Designing a nanobody against a DUF4258 domain protein

The chemical problem at this site is to cover exposed hydrophobic side chains while also satisfying the charged and polar groups among them. The target is a DUF4258 domain-containing protein from unclassified Ignavibacteria. All structures and binding effects here are model predictions, and experiments might show otherwise.

Target sequence: MKPIRLSLHAQSYLIKRGFSFAEVESAIRNCEWHLTDQGRYDCRKNFTFEKMWNGVHYSTKQVRPIFVKEENEIVVITVYTYFF

Starting nanobody: QVQLQESGGGLVMTGGSLRLSCAVSGRISSTYVIAWFRQAPGKEREFVSGMIWSTGITYSADSVKDRFTISRDKTKNTVYLQMNSLKPEDTAVYYCAAINMYTSSGASDPSSADYWGQGTQVTVSS

Co-folded model of the target and the binder:
């Protein structure tokens, strides 16, 4: 099982987009991968949230990492979060 | 184990400046975000600004991002919050927190913090 690394670019969104490394790892390890048009992979995982985000209450946070497979590791290029 | 101690709060006029300090004792893991939160009377604790300790990458809440700057001095193990152009709505107790990004649901969520300081009062008068 390859180790997962957040690129510096992905880390730059960690605070702003409200994801954690644990959530990214859980999505990649436990959810179906899809190949994107750019030759990268994504996956999506929903987490129970039930709290405030930027002044609005949401039930669910979806974490969607965008990543590539390297020889010895998985590199997360960026992460999107969706609240609903 | 990590301990956090805030200082630098006080009374300041609208438009003024303050610099808060968060002295960090103990070893800070590369997995930590150091963040400032604030709590006004009758309100929930809200995220202000944070820094990934290992890389120095920062983010500030939209309401303060053009007025507040987070920084650090690794030799003193201290994180700073420079607050400029202060407004009465900035009045709050300011807390420093340490959030482990591997074990939390999000680095800007106060429920994710492993460690909290005691808080320092900032009061902005008209």
């Amino acid at each position: 099982m390859k180790p997962i690394r957040l690129s510096l670019h992905a880390q730059s969104y960690l605070i702003k987009r409200g994801f954690s490394f644990a959530e990214v790892e859980s999505a990649i390890r436990n959810c179906e991968w899809h190949l994107t048009d750019q030759g990268r992979y994504d996956c999506r995982k929903n987490f129970t949230f039930e709290k405030m985000w930027n002044g609005v209450h949401y039930s669910t946070k979806q974490v969607r990492p965008i990543f590539v497979k390297e020889e010895n590791e998985i590199v997360v290029i960026t992460v999107y979060t969706y609240f609903f | 184990q990590v301990q956090l101690q805030e200082s630098g709060g006080g009374l300041v006029m609208t438009g003024g400046s303050l610099r808060l300090s968060c002295a960090v004792s103990g070893r800070i893991s590369s997995t930590y975000v150091i963040a400032w939160f604030r709590q006004a009377p009758g309100k929930e604790r809200e995220f202000v600004s944070g820094m990934i300790w290992s890389t120095g990458i920062t983010y500030s809440a939209d309401s303060v991002k053009d007025r507040f700057t987070i920084s650090r001095d690794k030799t003193k193990n201290t994180v700073y919050l420079q607050m400029n152009s202060l407004k009465p709505e900035d009045t709050a107790v300011y807390y420093c927190a340490a959030i482990n990004m591997y074990t939390s649901s999000g680095a800007s969520d106060p429920s994710s913090a492993d460690y909290w300081g005691q808080g320092t009062q900032v009061t902005v008068s008209s």

Numbering is sequential along each chain and follows no antibody scheme. At the start, the binder's Val33, Phe47, Tyr59 and Ala107 gather around Ile15 on a target helix, while its CDR3 loop also reaches the target's Phe21 and Lys51. Every replacement is made in the binder, on the best design so far.

The first trial changes isoleucine 57 to glutamine and serine 111 to glycine. Ile57, in CDR2, packs against the target's Gln11 and Ser12, while Ser111 grazes its Lys51. With these replacements, affinity is expected to decrease. No reliable pose emerges. Lost hydrophobic packing or a floppier CDR3 could be responsible, and the pair is dropped.

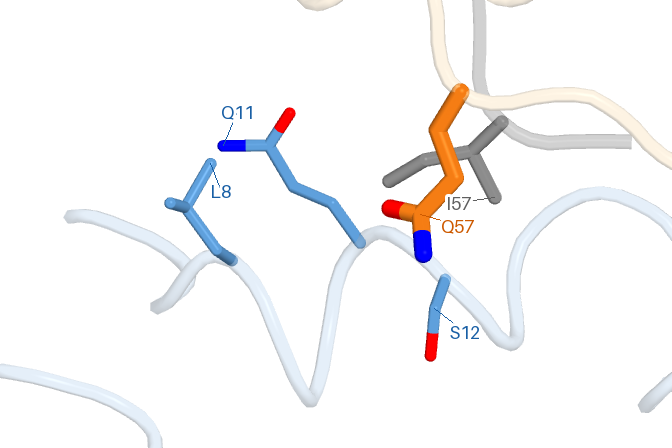
Isoleucine 57 to glutamine, with the old side chain gray, the new one orange, and target Leu8, Gln11 and Ser12 blue. Here and below, any dashes link polar atoms that lie close in one sampled model; only those that persist from model to model count as bonds in the text.

The second trial changes alanine 107 to leucine, where the alanine rests on the target's Ile15. After this replacement, the binder is predicted to bind about as before. Leucine reaches both Leu14 and Ile15 on the target, but the pose shifts and the binder's Val33 leaves Ile15. Gains and losses seem to cancel, and alanine stays.

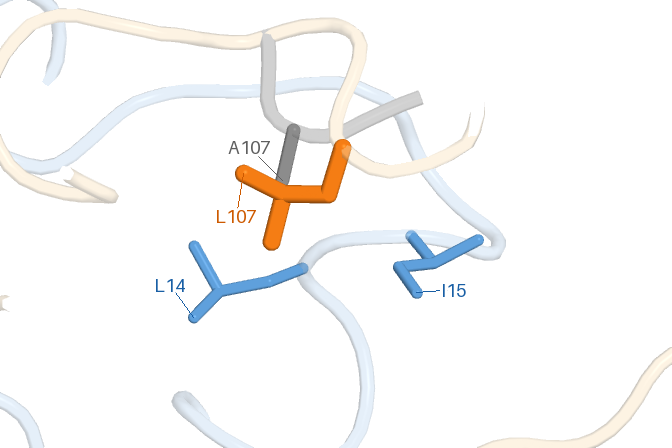
Alanine 107 to leucine, with target Leu14 and Ile15.

The third trial changes serine 105 to arginine. This CDR3 serine hydrogen-bonds through its backbone to the target's Lys61. Relative to the best design so far, the variant is predicted to bind worse. Its pose is uncertain. A long side chain may be hard to accommodate here, so serine remains.

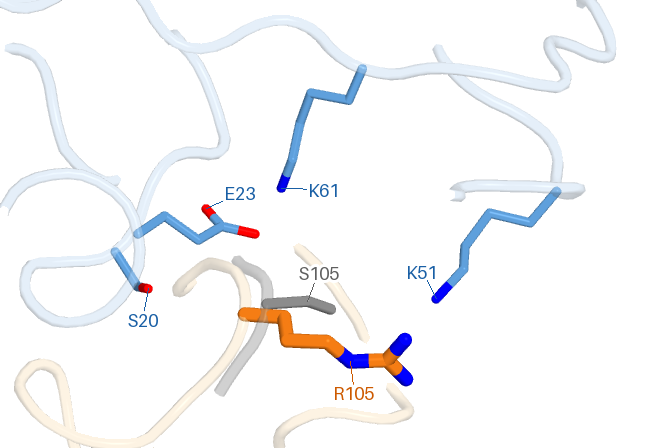
Serine 105 to arginine, with target Ser20, Glu23, Lys51 and Lys61.

The fourth trial changes glycine 106 to tyrosine and serine 111 to glutamine. Gly106 brushes the target's Gly18 and Phe19, and Ser111 its Lys51. Predicted affinity is roughly retained. Tyrosine packs against the target's Trp53 and glutamine finds no lasting partner, while the binder's Ser104 and Ser105 lose their backbone hydrogen bonds. The new packing may merely offset those losses, and neither replacement is kept.

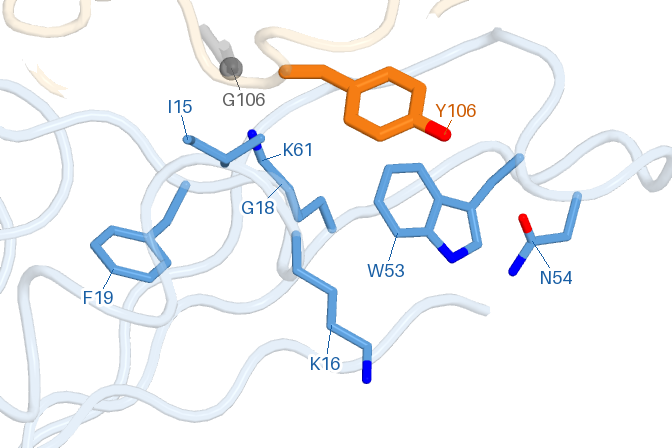
Glycine 106 to tyrosine, with target Gly18, Phe19 and Trp53.

The fifth trial changes valine 33 to isoleucine, at a CDR1 position lying against the target's Ile15. In the model, this neither helps nor hurts binding. Isoleucine makes the same contact, so its extra carbon apparently adds little. Valine stays.

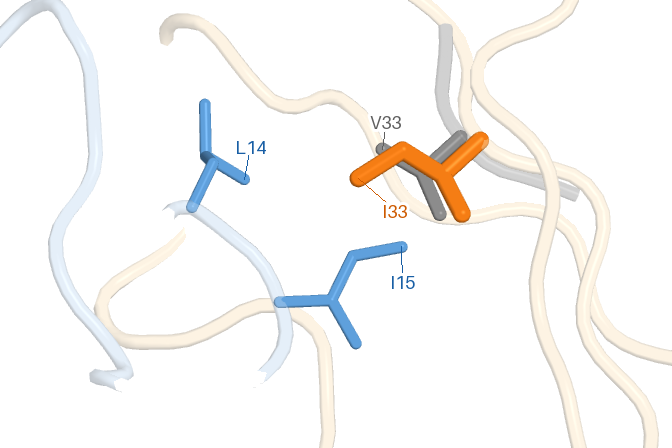
Valine 33 to isoleucine, with target Leu14 and Ile15.

The sixth trial changes serine 105 to glutamate, again at the backbone hydrogen bond to the target's Lys61. With glutamate, affinity is expected to decrease. The model cannot place this variant with confidence, and it is set aside. Since both charges fare poorly here, size or loop shape may matter more than the sign of the charge.

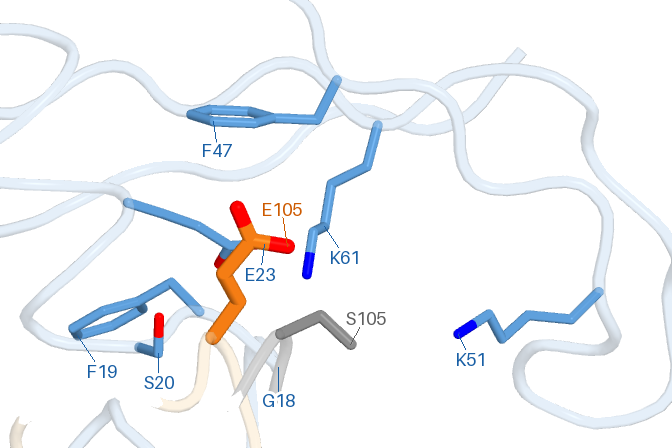
Serine 105 to glutamate, with the variant laid onto the earlier pose near target Glu23, Lys51 and Lys61.

The seventh trial changes tyrosine 102 to leucine and serine 105 to glutamine. Tyr102 packs against the target's Phe21, and Ser105 bonds to its Lys61. After these replacements, the binder is predicted to bind more loosely. No dependable pose is found. The pair removes an aromatic ring and enlarges position 105, either of which could be costly, and both are discarded.

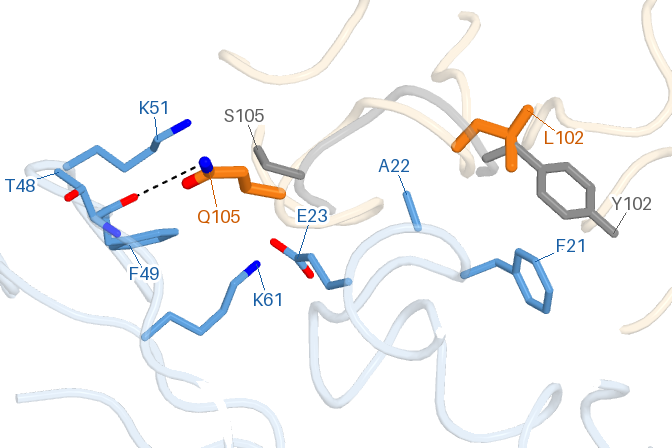
Tyrosine 102 to leucine and serine 105 to glutamine, with target Phe21, Ala22 and Lys61.

The eighth trial changes methionine 51 to glutamine, in CDR2, where methionine only skims the target's Ile15. Relative to the best design so far, this variant is expected to bind about the same. Glutamine touches Ile15 just as lightly, suggesting that this side chain contributes little directly. Methionine is retained.

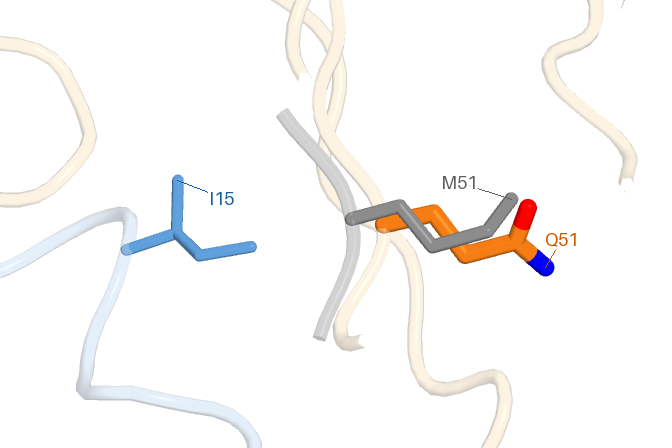
Methionine 51 to glutamine, with target Ile15.

The ninth trial changes isoleucine 52 to lysine. The isoleucine sits against the target's Gln11. Predicted affinity is greatly diminished, and the pose becomes unreliable. Burying a charge beside the target's Leu14 and Ile15 would mean stripping away its water with little in return, a plausible reason for the loss. Lysine is rejected.

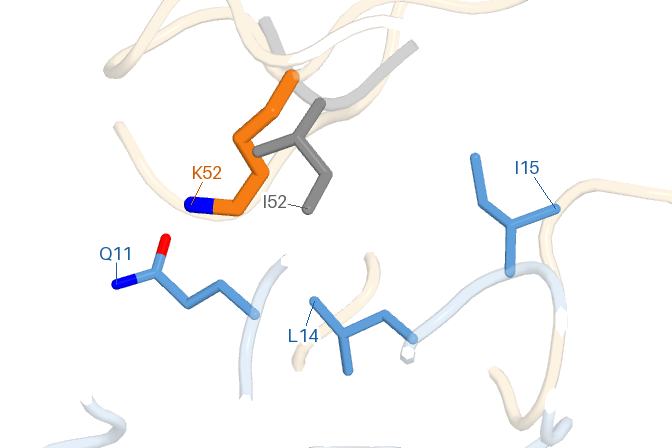
Isoleucine 52 to lysine, with target Gln11, Leu14 and Ile15.

The tenth trial changes tyrosine 102 to arginine and serine 108 to aspartate. Tyr102 leans on the target's Phe21, while Ser108 lightly touches its Ile15 and Trp53. In the model, the pair hurts binding. There is no trustworthy pose to inspect. Both replacements bring charge near hydrophobic groups, which may be the trouble, and neither is carried forward.

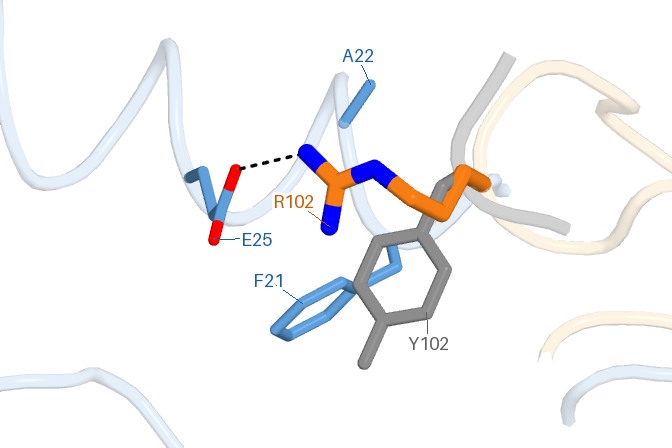
Tyrosine 102 to arginine, with target Phe21, Ala22 and Glu25.

The eleventh trial changes methionine 101 to tryptophan. This CDR3 methionine packs against the target's Leu14 and shares a backbone hydrogen bond with its Phe21. With tryptophan, affinity is expected to increase greatly. The bond survives, and the ring now covers both Leu14 and Phe21. The binder's Ile52 also reaches Leu14, although its Ser104 and Ser105 lose their backbone bonds. A broad, rigid ring likely buries this hydrophobic patch more fully than a slender methionine can. This becomes the best design so far.

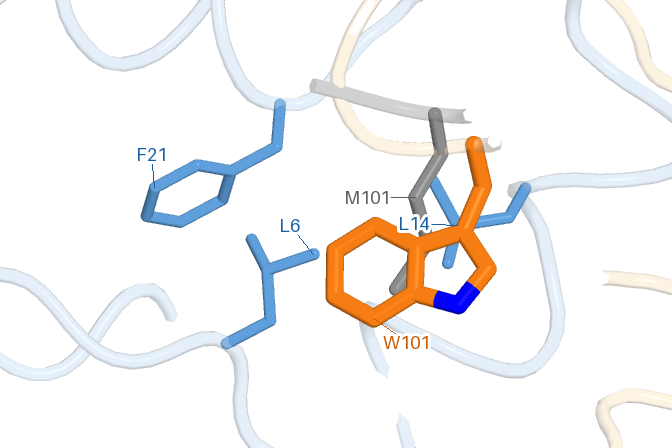
Methionine 101 to tryptophan, with target Leu6, Leu14 and Phe21.

The twelfth trial changes isoleucine 52 to leucine and serine 108 to threonine. Ile52 now touches the target's Gln11 and Leu14, and Ser108 packs against its Ile15 and hydrogen-bonds to that residue's backbone. After these replacements, the binder is predicted to bind more tightly. Leucine adds Ile15 to its contacts, threonine only grazes the target's Ile15 and Trp53, and the binder's Asp109 regains a salt bridge to target Lys51. Leucine's branching may fit the helix better, but the credit cannot be divided. Both are carried forward.

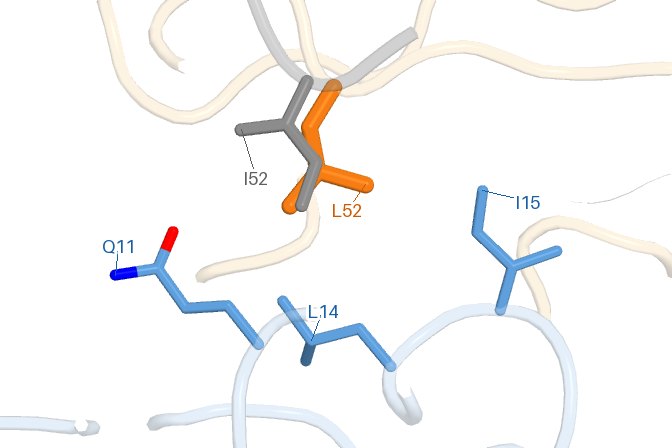
Isoleucine 52 to leucine, with target Gln11, Leu14 and Ile15.

The thirteenth trial changes serine 111 to aspartate, at a position that now has no stable contact with the target. Relative to the best design so far, this variant is expected to bind better. Aspartate forms a salt bridge with the target's Lys51, and the binder's Ser104 and Ser105 recover their backbone bonds. The negative charge, which neither glycine nor glutamine offered, likely explains the gain. Aspartate is kept.

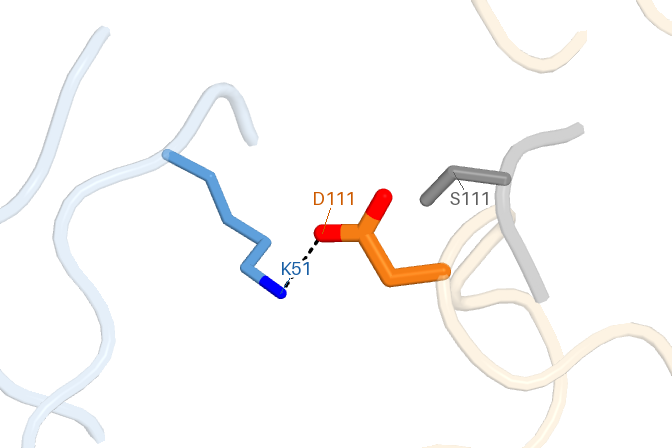
Serine 111 to aspartate, with target Lys51.

The fourteenth trial changes serine 105 to valine and glycine 106 to leucine. Ser105 bonds to the target's Lys61, while Gly106 skims its Gly18 to Ser20 loop, Glu23 and Lys61. Predicted affinity is diminished. Valine keeps the bond, both new side chains pack against the target's Phe49, and leucine also meets its Gly18 and Trp53. However, the binder's Ser104 and Ala107 lose backbone bonds to target Ser20 and Phe19. The added bulk may pull CDR3 out of place, and the pair is dropped.

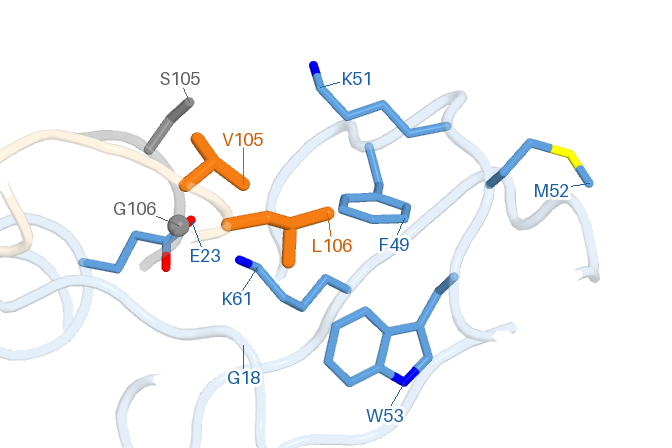
Serine 105 to valine and glycine 106 to leucine, with target Gly18, Phe49, Trp53 and Lys61.

The fifteenth trial changes serine 105 to asparagine, once more at the backbone bond to the target's Lys61. In the model, this hurts binding. Asparagine bonds to Lys61 through its side chain instead, and the binder's Trp101 loses contact with target Leu6 and Gln11. Even a modest enlargement seems to disturb the loop, so serine stays.

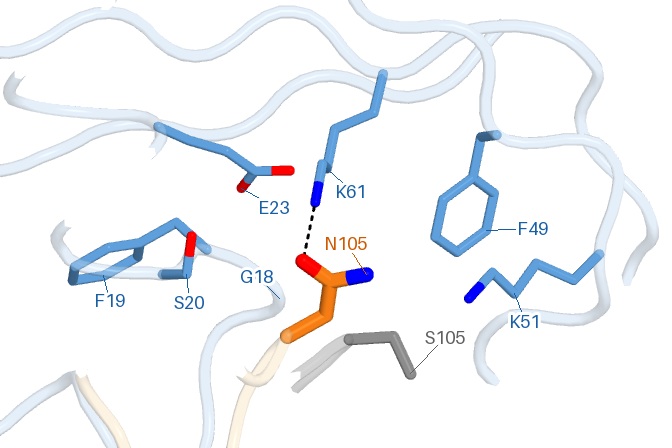
Serine 105 to asparagine, with the old binder laid onto the new pose near target Ser20, Glu23 and Lys61.

The sixteenth trial changes tryptophan 101 to glycine and serine 105 to threonine. Trp101 by now touches the target's Leu6, Gln11, Leu14 and Phe21, and Ser105 bonds to its Lys61. With these replacements, affinity is expected to decrease sharply. Both positions keep their backbone bonds, but the ring's packing vanishes and the binder's Leu52 leaves target Leu14 and Ile15. Given the eleventh trial, the missing ring is the likelier cause, though threonine may contribute. Neither is kept.

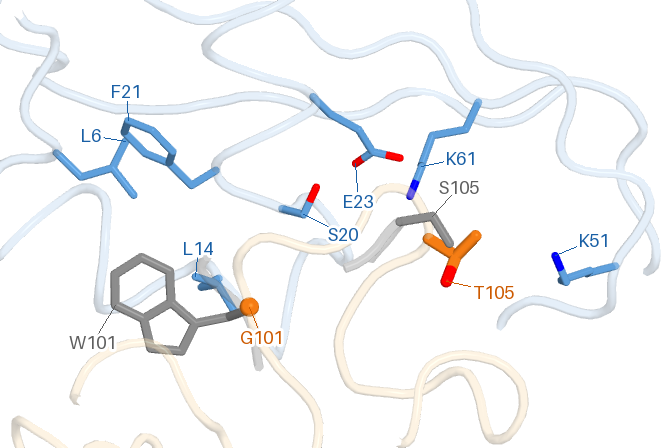
Tryptophan 101 to glycine and serine 105 to threonine, with target Leu6, Leu14, Phe21 and Lys61.

The seventeenth trial changes glycine 50 to threonine, in CDR2, where glycine makes faint contact with the target's Ile15. After this replacement, the binder is predicted to bind much more loosely. No convincing pose appears. Glycine may leave space for Ile15 that a branched side chain would block, and it stays.

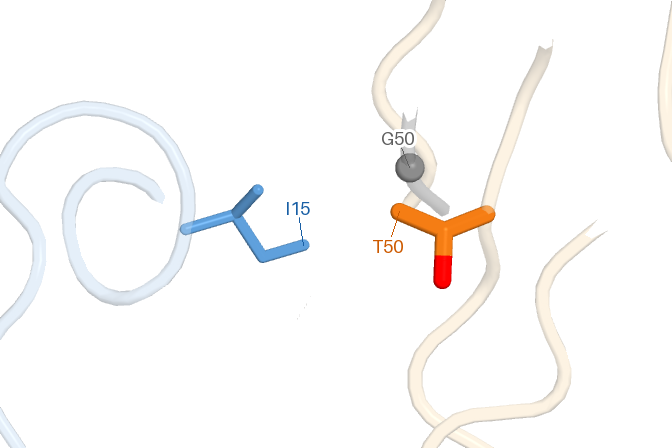
Glycine 50 to threonine, with target Ile15.

The eighteenth trial changes methionine 51 to leucine, where methionine still only brushes the target's Ile15. Relative to the best design so far, this variant is expected to bind worse. Leucine's contact is equally faint, and small gains and losses appear elsewhere. The contacts do not explain why it fares worse when glutamine was tolerated. Methionine remains.

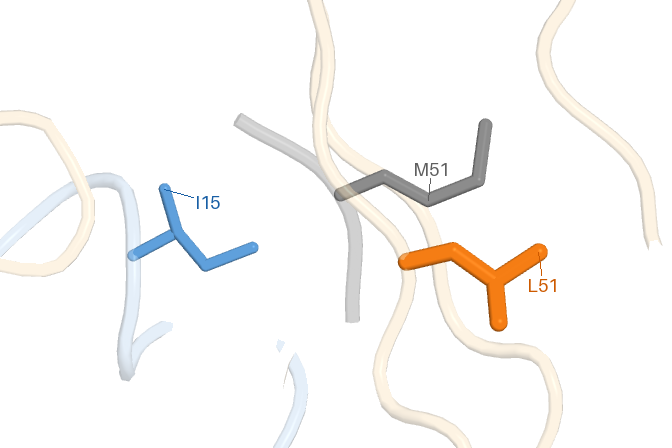
Methionine 51 to leucine, with target Ile15.

The best design overall comes from the thirteenth trial and carries Leu52, Trp101, Thr108 and Asp111. It is predicted to bind far better than the starting nanobody, with a confidently modelled interface.

Final nanobody: QVQLQESGGGLVMTGGSLRLSCAVSGRISSTYVIAWFRQAPGKEREFVSGMLWSTGITYSADSVKDRFTISRDKTKNTVYLQMNSLKPEDTAVYYCAAINWYTSSGATDPDSADYWGQGTQVTVSS

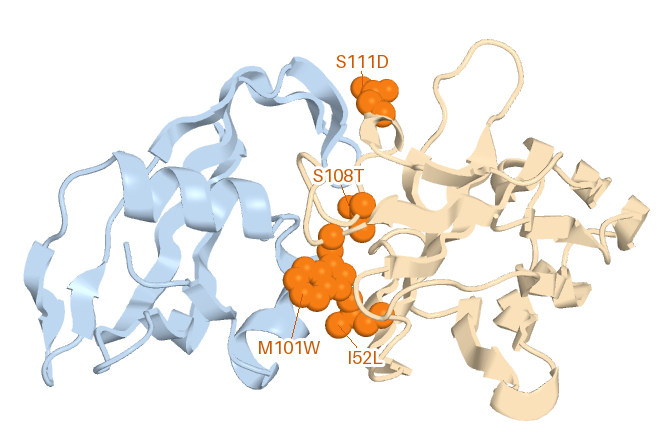
The whole final complex, with the target pale blue, the binder pale orange, and side chains that differ from the start as orange spheres.

For this target, the predictions favor hydrophobic cover over its Leu14, Ile15 and Phe21. Binder position 101 does best with a large aromatic ring, and position 52 with an aliphatic side chain. The binder's Val33, Phe47, Tyr59 and Thr108 surround Ile15, while its Ile57 rests on the target's Ser12 and its Tyr102 on Phe21. At the edge, aspartates at binder positions 109 and 111 pair with the target's Lys51.

The predictions also favor keeping glycine at binder position 50 and serine at 105, the latter in a CDR3 stretch whose backbone bonds to the target's Phe19 through Ala22 and to Lys61. They argue against positive charge at binder position 52 and against stripping the ring from 101, and they show no benefit from extra bulk at 33, 106 or 107.